# A helical minibinder against the acetyltransferase GCN5

The binder covered a surface of a bacterial GCN5 N-acetyltransferase made up of a glycine-rich loop leading into a helix, an adjoining hydrophobic patch and a rim of mostly basic residues. The 73-residue minibinder laid its first helix across this site, with its second helix reaching the edges.

Target: MQEIHISDQRKDVDDELVYQFLSGQSGWARRIPRETLLRGLDHSLCFTALKGDEQVGFCRVISDYATFAYLCDVFVVESCRGQGIAGSMLEAVMEHPDLQGLRRFVLTTSDAHALYNKYGFEPLARPQSFMEIHDPNIYKRADDE

Starting binder: SVYDYYSEKELEDLFEEYLVETQHELSRRIEELEESGAMRADSSGEAQRERLREEHRAKAYREFMAAAERRLQ

In silico complex, binder last:
């Protein structure tokens, strides 16, 4: 019913909504310090789903706008789920003029492979070529003290 | 019925989006189990993680369909 507008403007991001969701409800960014999150947002292309003036969805793309991009932090507020908002944001991401011509566009997903396959994402052809340094407890040390 | 307003394909597409929209619930549950030590974070815990993914998918489907039905009321 209510029209949804997708914005790519940093100023349209409701920082408190995004912080509360990622630090408290996500599994991947739980306990992220506010300062750390805001710094990440300032260095990302942020997409918001807006119902009027109210933000109801979010995702962000980390990119040099030339060679590489990483899509992350996708969420939609509970009352608005199942209504196509995640797809609308992803369409805006994939059509965004500053994200064209990239050699590599990556994401991680636990269970939504079918959605992302529609936009050309595939499992890694050579997963052994990807290496990481992973600190799963990086945000927990401050809370434990 | 939701099938009076949506094709099977439309419902499938919306459900796959719903999985993205609720991925945090699965991620949060996995993180909690790994943090408590109830589940191993390495490859030896993969069978349990797969079971959680299957459980989440089933729960998400029920939630998605129930919500879609309510919106038609």
């Amino acid at each position: 019913m209510q029209e949804i507008h997708i914005s790519d403007q940093r100023k349209d991001v409701d920082d408190e909504l995004v912080y509360q969701f990622l630090s408290g409800q996500s599994g991947w960014a739980r306990r992220i310090p506010r300062e750390t999150l805001l710094r990440g947002l300032d260095h990302s292309l942020c997409f918001t789903a807006l119902k009027g003036d109210e933000q109801v969805g979010f995702c962000r793309v980390i990119s040099d706008y030339a060679t590489f991009a990483y899509l992350c932090d996708v969420f939609v507020v509970e009352s608005c789920r199942g209504q196509g908002i995640a797809g609308s944001m992803l369409e805006a991401v994939m059509e965004h003029p500053d994200l064209q011509g990239l050699r590599r566009f990556v994401l991680t997903t636990s269970d939504a492979h079918a959605l992302y396959n529609k936009y050309g994402f595939e499992p890694l052809a050579r997963p052994q070529s990807f290496m990481e340094i992973h600190d799963p407890n990086i945000y927990k040390r401050a809370d434990d003290e | 019925s939701v099938y009076d307003y949506y094709s099977e394909k439309e419902l499938e597409d919306l459900f796959e989006e719903y999985l993205v929209e609720t991925q945090h619930e699965l991620s949060r549950r996995i993180e909690e189990l790994e943090e408590s030590g109830a589940m191993r974070a390495d490859s030896s815990g993969e069978a349990q993680r797969e079971r959680l993914r299957e459980e989440h998918r089933a729960k998400a489907y029920r939630e998605f369909m129930a919500a879609a039905e309510r919106r038609l009321q």

All structures and binding changes came from a model's prediction of each interface, not from measurement. Each mutant was built on and compared with the template, meaning the best design up to that point.

## 1. D13S, E17P, Y18Q, E35I

Binder D13 paired with target K118, and E35 with target R30 and R31. Binder E17 hydrogen-bonded to the backbone of target G87, while Y18 lay against target R81 and G82. Predicted affinity fell sharply, and the mutant could not be placed reliably. Lost salt bridges and a helix-distorting proline were both plausible causes.

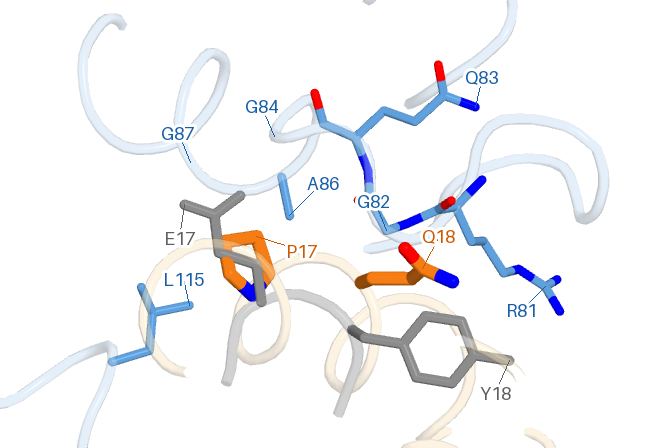
E17P and Y18Q overlaid on the template pose near target R81, G82 and G87, with old side chains gray, new ones orange and target residues blue. These views use one predicted model apiece and draw its polar contacts as dashes; the text follows the consensus of the predictions, so the two can differ.

## 2. Q23N, E25S, R57V, R71W

Binder Q23 and E25 only grazed the target, whereas R57 paired with target D111 and R71 bonded to the backbone of target G82. The mutant ranked far worse. Its pose was uncertain, but neither valine nor tryptophan was likely to reproduce arginine's polar contacts.

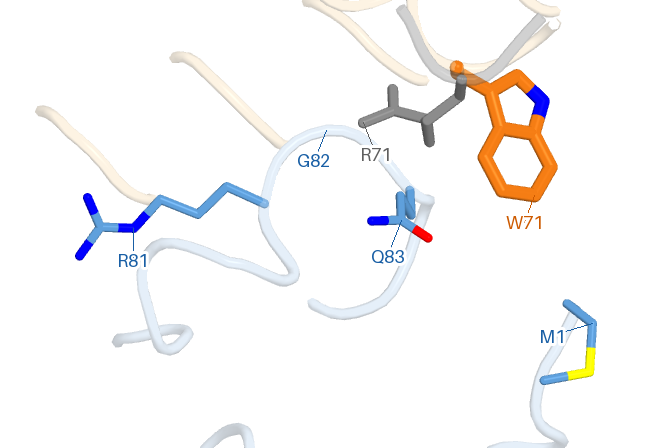
R71W overlaid on the template pose beside target R81, G82 and Q83.

## 3. Y18K, R71M

Both original residues touched the target's glycine-rich loop, between R81 and Q83. Predicted binding was much weaker, with no dependable pose. Methionine lacks arginine's hydrogen-bond donors, and lysine may have been repelled by target R81.

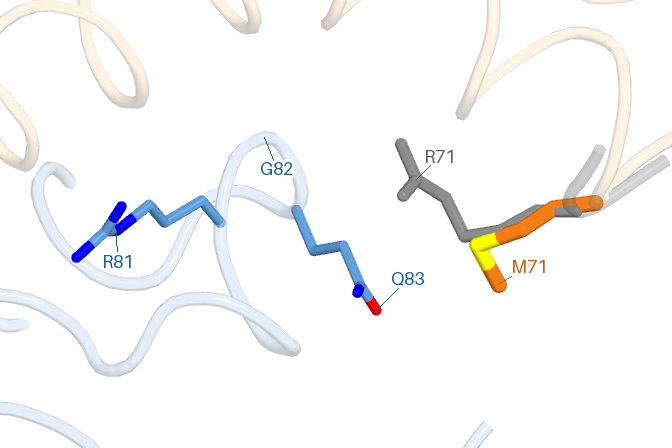
R71M superimposed on the template pose near target R81, G82 and Q83.

## 4. E16R, E21T, R28K, E32D

Binder E16 touched target A114, E21 bonded to the backbone of target G82 and A86, and R28 to that of target G24. Binder E32 skimmed target R30. The combination was computed to be highly unfavorable and left the pose unresolved. Threonine was probably too short to replace E21's hydrogen bonds.

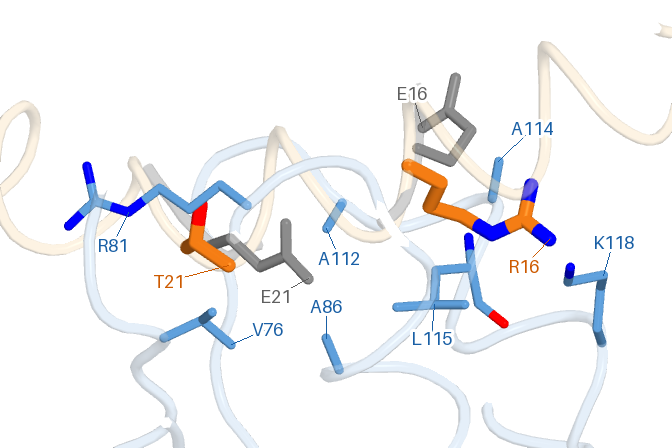
E21T and E16R overlaid on the template pose near target R81, A86, A114 and K118.

## 5. D13L, E16D, R53D, R71Q

Binder D13 and E16 met target K118 and A114, R53 brushed target S110 and D111, and R71 held the glycine-rich loop. Predicted affinity fell steeply, and no trustworthy pose emerged. Besides sacrificing polar contacts, the mutations may have placed an acid too near target D111.

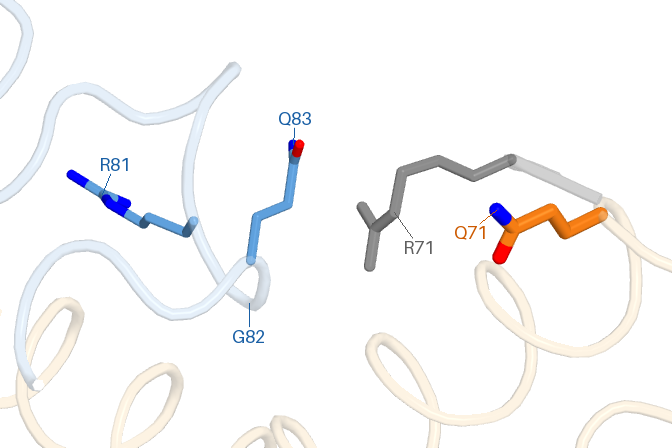
R71Q laid over the template pose beside target R81, G82 and Q83.

## 6. Y18N, L19V, E32K, R71L

Binder Y18 and R71 rested on the glycine-rich loop, while L19 and E32 lightly touched target D111 and R30, respectively. This mutant ranked far worse and had no clear placement. As in mutant 3, replacing both loop partners may have been costly.

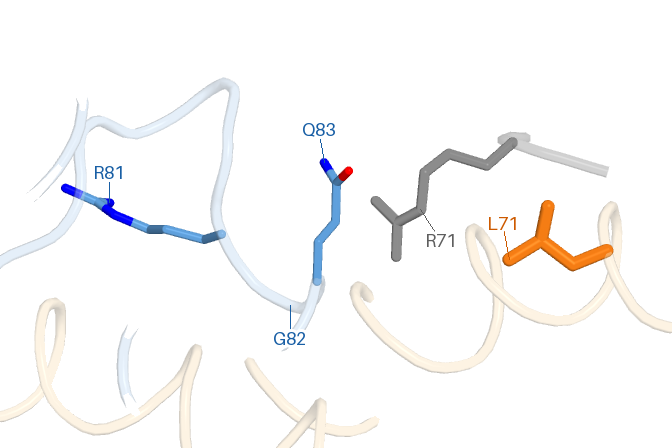
R71L overlaid on the template pose near target R81, G82 and Q83.

## 7. L26Y, A67L

Binder L26 grazed target S110, and A67 had no lasting target contact. Predicted affinity rose, and the mutant became the template.

The tyrosine settled against target S110, and the leucine just reached target R81. Binder R53 and R57 gained hydrogen bonds to the backbone of target S110 and D111, although binder L14 and Y18 lost some loop packing. Better seating of the second helix may have helped, but neither mutation was tested alone.

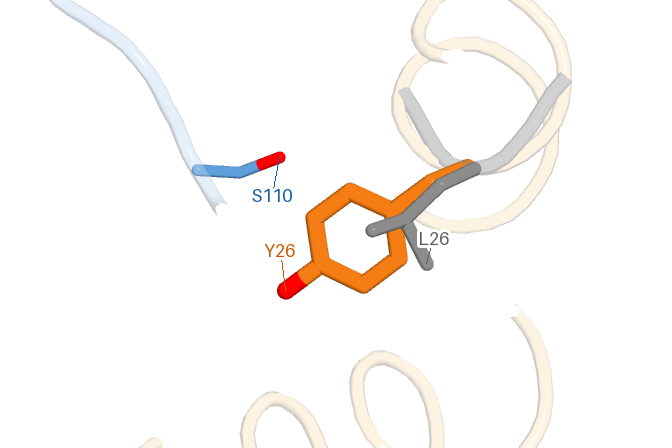
L26Y beside target S110.

## 8. V20Q, R71F

Binder V20 nestled among target V74, A112, L115 and Y116, and R71 bonded to the backbone of target R81. Predicted binding became far weaker, leaving the pose in doubt. A polar amide probably suited the hydrophobic patch poorly, and a phenyl ring could not supply arginine's hydrogen bond.

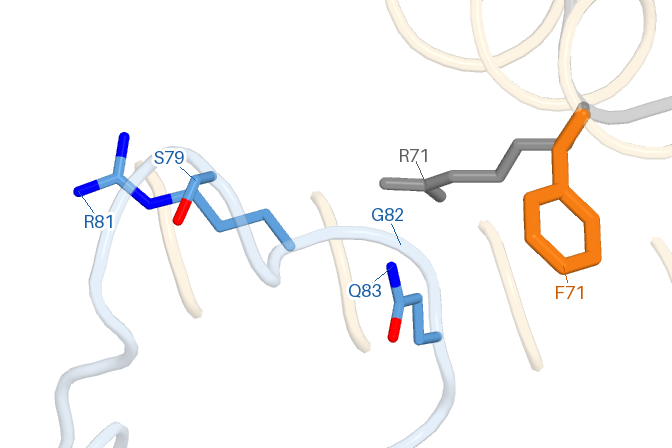
R71F superimposed on the template pose near target S79, R81, G82 and Q83.

## 9. D13H, E16N, E17R, E35R

Binder D13 and E35 formed salt bridges with the basic rim, E16 lay against target A114 and L115, and E17 bonded to the backbone of target G87. Replacing these acids was computed to be strongly unfavorable. No reliable pose resulted, though repulsion from the basic rim was a reasonable explanation.

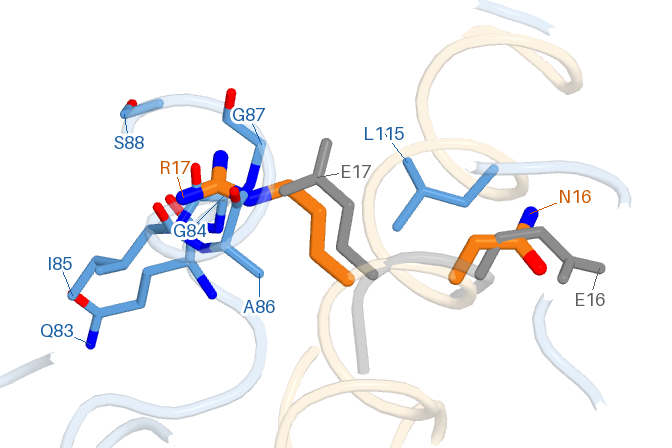
E17R and E16N overlaid on the template pose near target G84, G87 and L115.

## 10. E32D, F64Q

Binder E32 had no persistent target partner, while F64 covered target G82. The mutant ranked worse. Binder D32 gained a salt bridge to target R30, but Q64 scarcely reached the glycine, and hydrogen bonds shifted elsewhere. Losing a flat ring against exposed backbone may have outweighed the new charge pair.

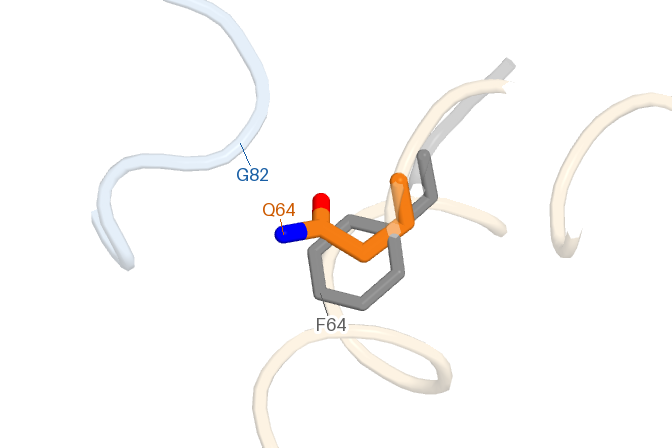
F64Q beside target G82.

## 11. E16I, V20W, Q23M, R28L

Binder E16 touched target A114 and L115, V20 occupied the hydrophobic patch, Q23 bonded to target T109, and R28 skimmed target Q25 to G27. Predicted affinity fell by a wide margin, without a credible pose. Tryptophan may have been too bulky for the space valine filled.

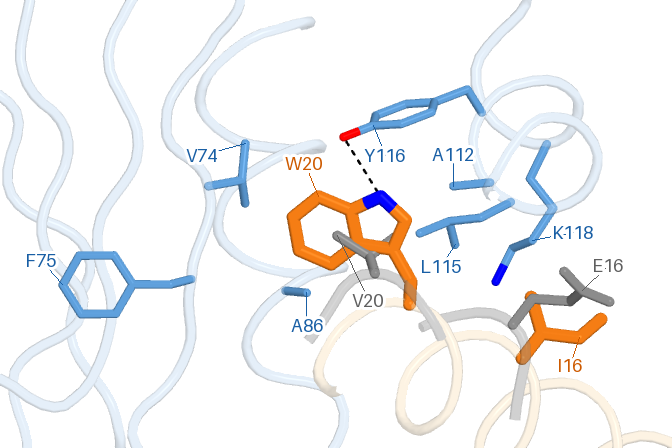
V20W and E16I near target V74, A112, L115 and Y116.

## 12. E16D, E17D, Q23E, R28Y

Binder E16 and E17 both touched target L115, with E17 also bonding to the backbone of target G87. Binder Q23 bonded to target T109, and R28 made only glancing contacts. Predicted binding was stronger, so all four mutations entered the template.

Binder D16 added a salt bridge to target K118, and D17 bonded to the backbone of target A86 and G87. These lie at the start of a helix, where free NH groups welcome a carboxylate. Binder E23 bonded to target T109 and S110, while Y28 lay across target Q25, S26 and R30. Added negative charge and aromatic packing plausibly contributed, in unknown shares.

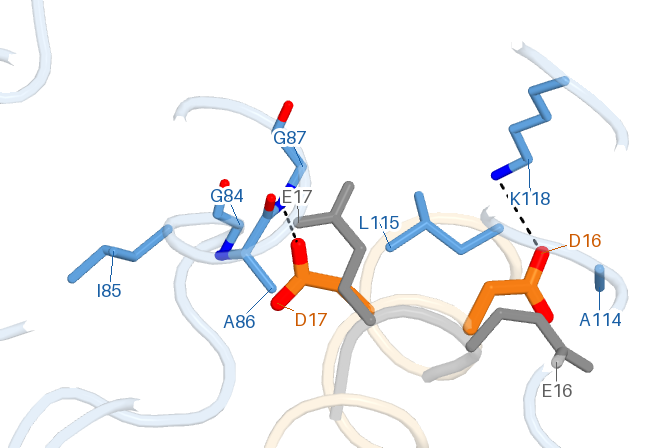
E17D and E16D near target A86, G87, L115 and K118.

## 13. A41Y, A47G, L72A

Binder A41, in a loop, and A47 and L72, in the second helix, had no sustained target contact. Predicted affinity was essentially unchanged, and the template was retained. The replacements also stayed clear of the target, which probably explained their tolerance.

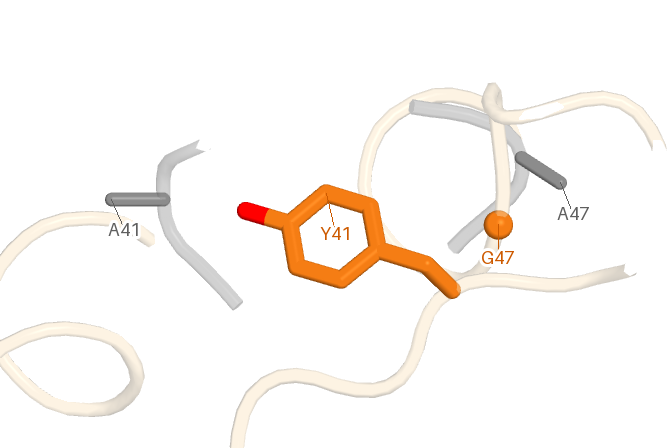
A41Y and A47G, with the template laid onto the mutant's pose and no target residue close enough to draw.

## 14. Y26L, M39L, L72A

Binder Y26 leaned on target S110, while M39, in a loop, and L72 lay off the interface. The set was computed to be favorable and was carried forward. The restored L26 only brushed target S110 and D111, and binder E23 lost its bond to that serine's side chain. These contacts did not explain the gain, but the tyrosine from mutant 7 was evidently dispensable here.

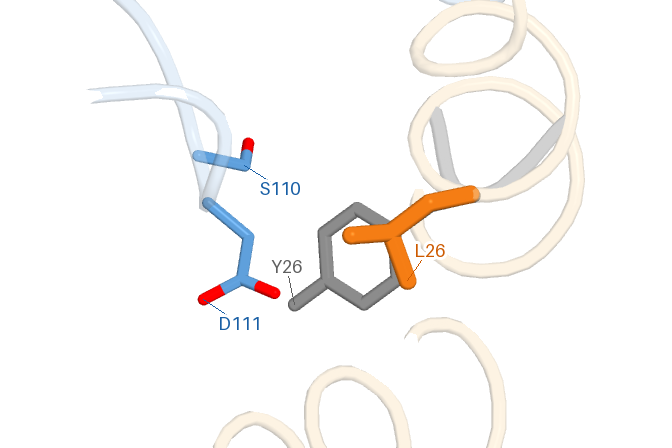
Y26L beside target S110 and D111.

## 15. D13W, D16Q, E23S, R71T

Binder D13 and D16 both paired with target K118, E23 bonded to target T109 and S110, and R71 to the backbone of target R81 and G82. The mutant ranked far worse. Binder W13 and Q16 still touched the target but formed no salt bridges, S23 only grazed target D111, and T71 lost steady contact. The combined loss of polar links was the likely cause.

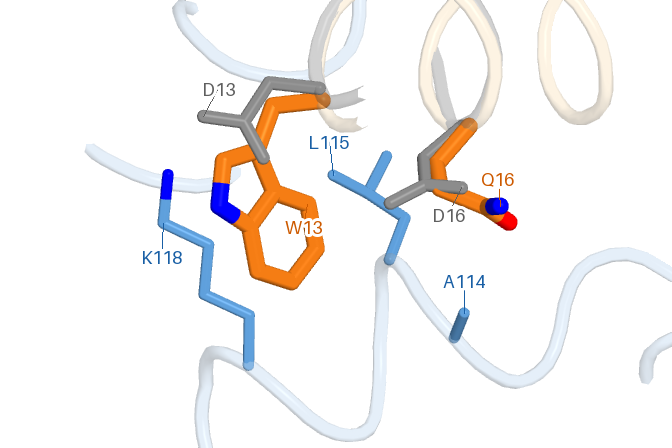
D16Q and D13W near target A114, L115 and K118.

## 16. D17K, S27D, E31D, R53N

Binder D17 and S27 bonded to the backbone of target G87 and W28, respectively, while binder E31 and R53 touched target G27 and D111. Predicted binding was far weaker. Both backbone bonds disappeared, although D27 bonded to target S110 and D31 paired with target R30. Like arginine in mutant 9, lysine at binder position 17 was probably mismatched with the positive end of the target helix.

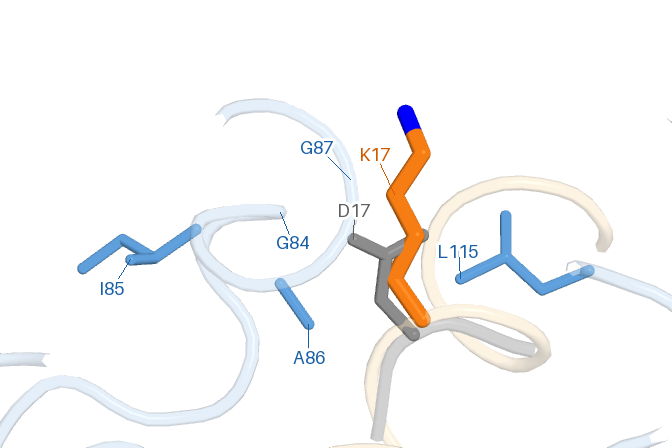
D17K near target G84, A86, G87 and L115.

## 17. E21I, R57T

Binder E21 bonded to the backbone of target G82, I85 and A86, and R57 paired with target D111. Predicted affinity fell markedly. Isoleucine still touched target V76 and R81 but lost the backbone bonds, while threonine exchanged the salt bridge for a hydrogen bond. Together with mutant 4, this suggested that the loop preferred a carboxylate, although binder position 21 never changed alone.

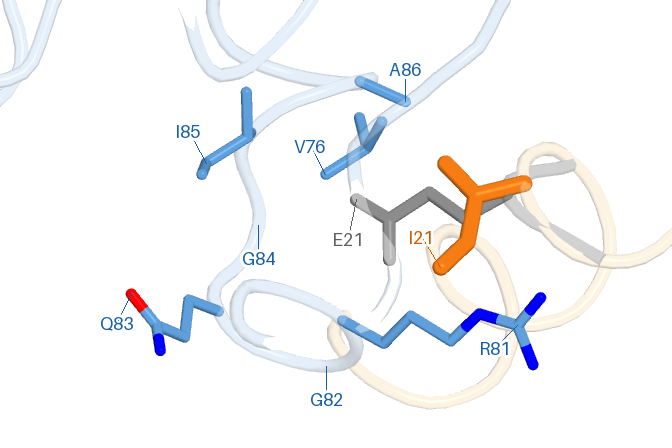
E21I near target V76, R81, G82, I85 and A86.

## The final design and what the predictions favored

Mutant 14 was the best overall and ranked far better than the start, with a confidently predicted interface. It carried E16D, E17D, Q23E, R28Y, M39L, A67L and L72A.

Final binder: SVYDYYSEKELEDLFDDYLVETEHELSYRIEELEESGALRADSSGEAQRERLREEHRAKAYREFMALAERRAQ

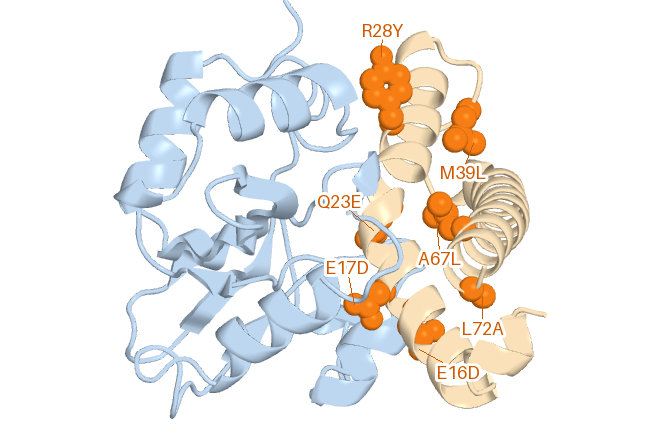
The final complex, with the target pale blue, the binder pale orange and side chains that differ from the start as orange spheres.

The predictions favored an acidic first helix built around a small hydrophobic residue, V20. Binder D17 and E21 offered carboxylates to the backbone of the glycine-rich loop and the following helix. Binder D13 and D16 engaged target K118, E23 met target T109 and S110, and E35 paired with target R30 and R31. Rings at binder positions 18, 24, 28 and 64 supplied packing, while arginines at 57 and 71 reached target D111 and the loop backbone.

The predictions disfavored mutants with proline or a basic residue at binder position 17, a polar or bulky residue at 20, or no acid at 13 or 21, and those replacing Y18, R57, F64 or R71. Because mutations always came in groups, these preferences for individual positions remained inferences.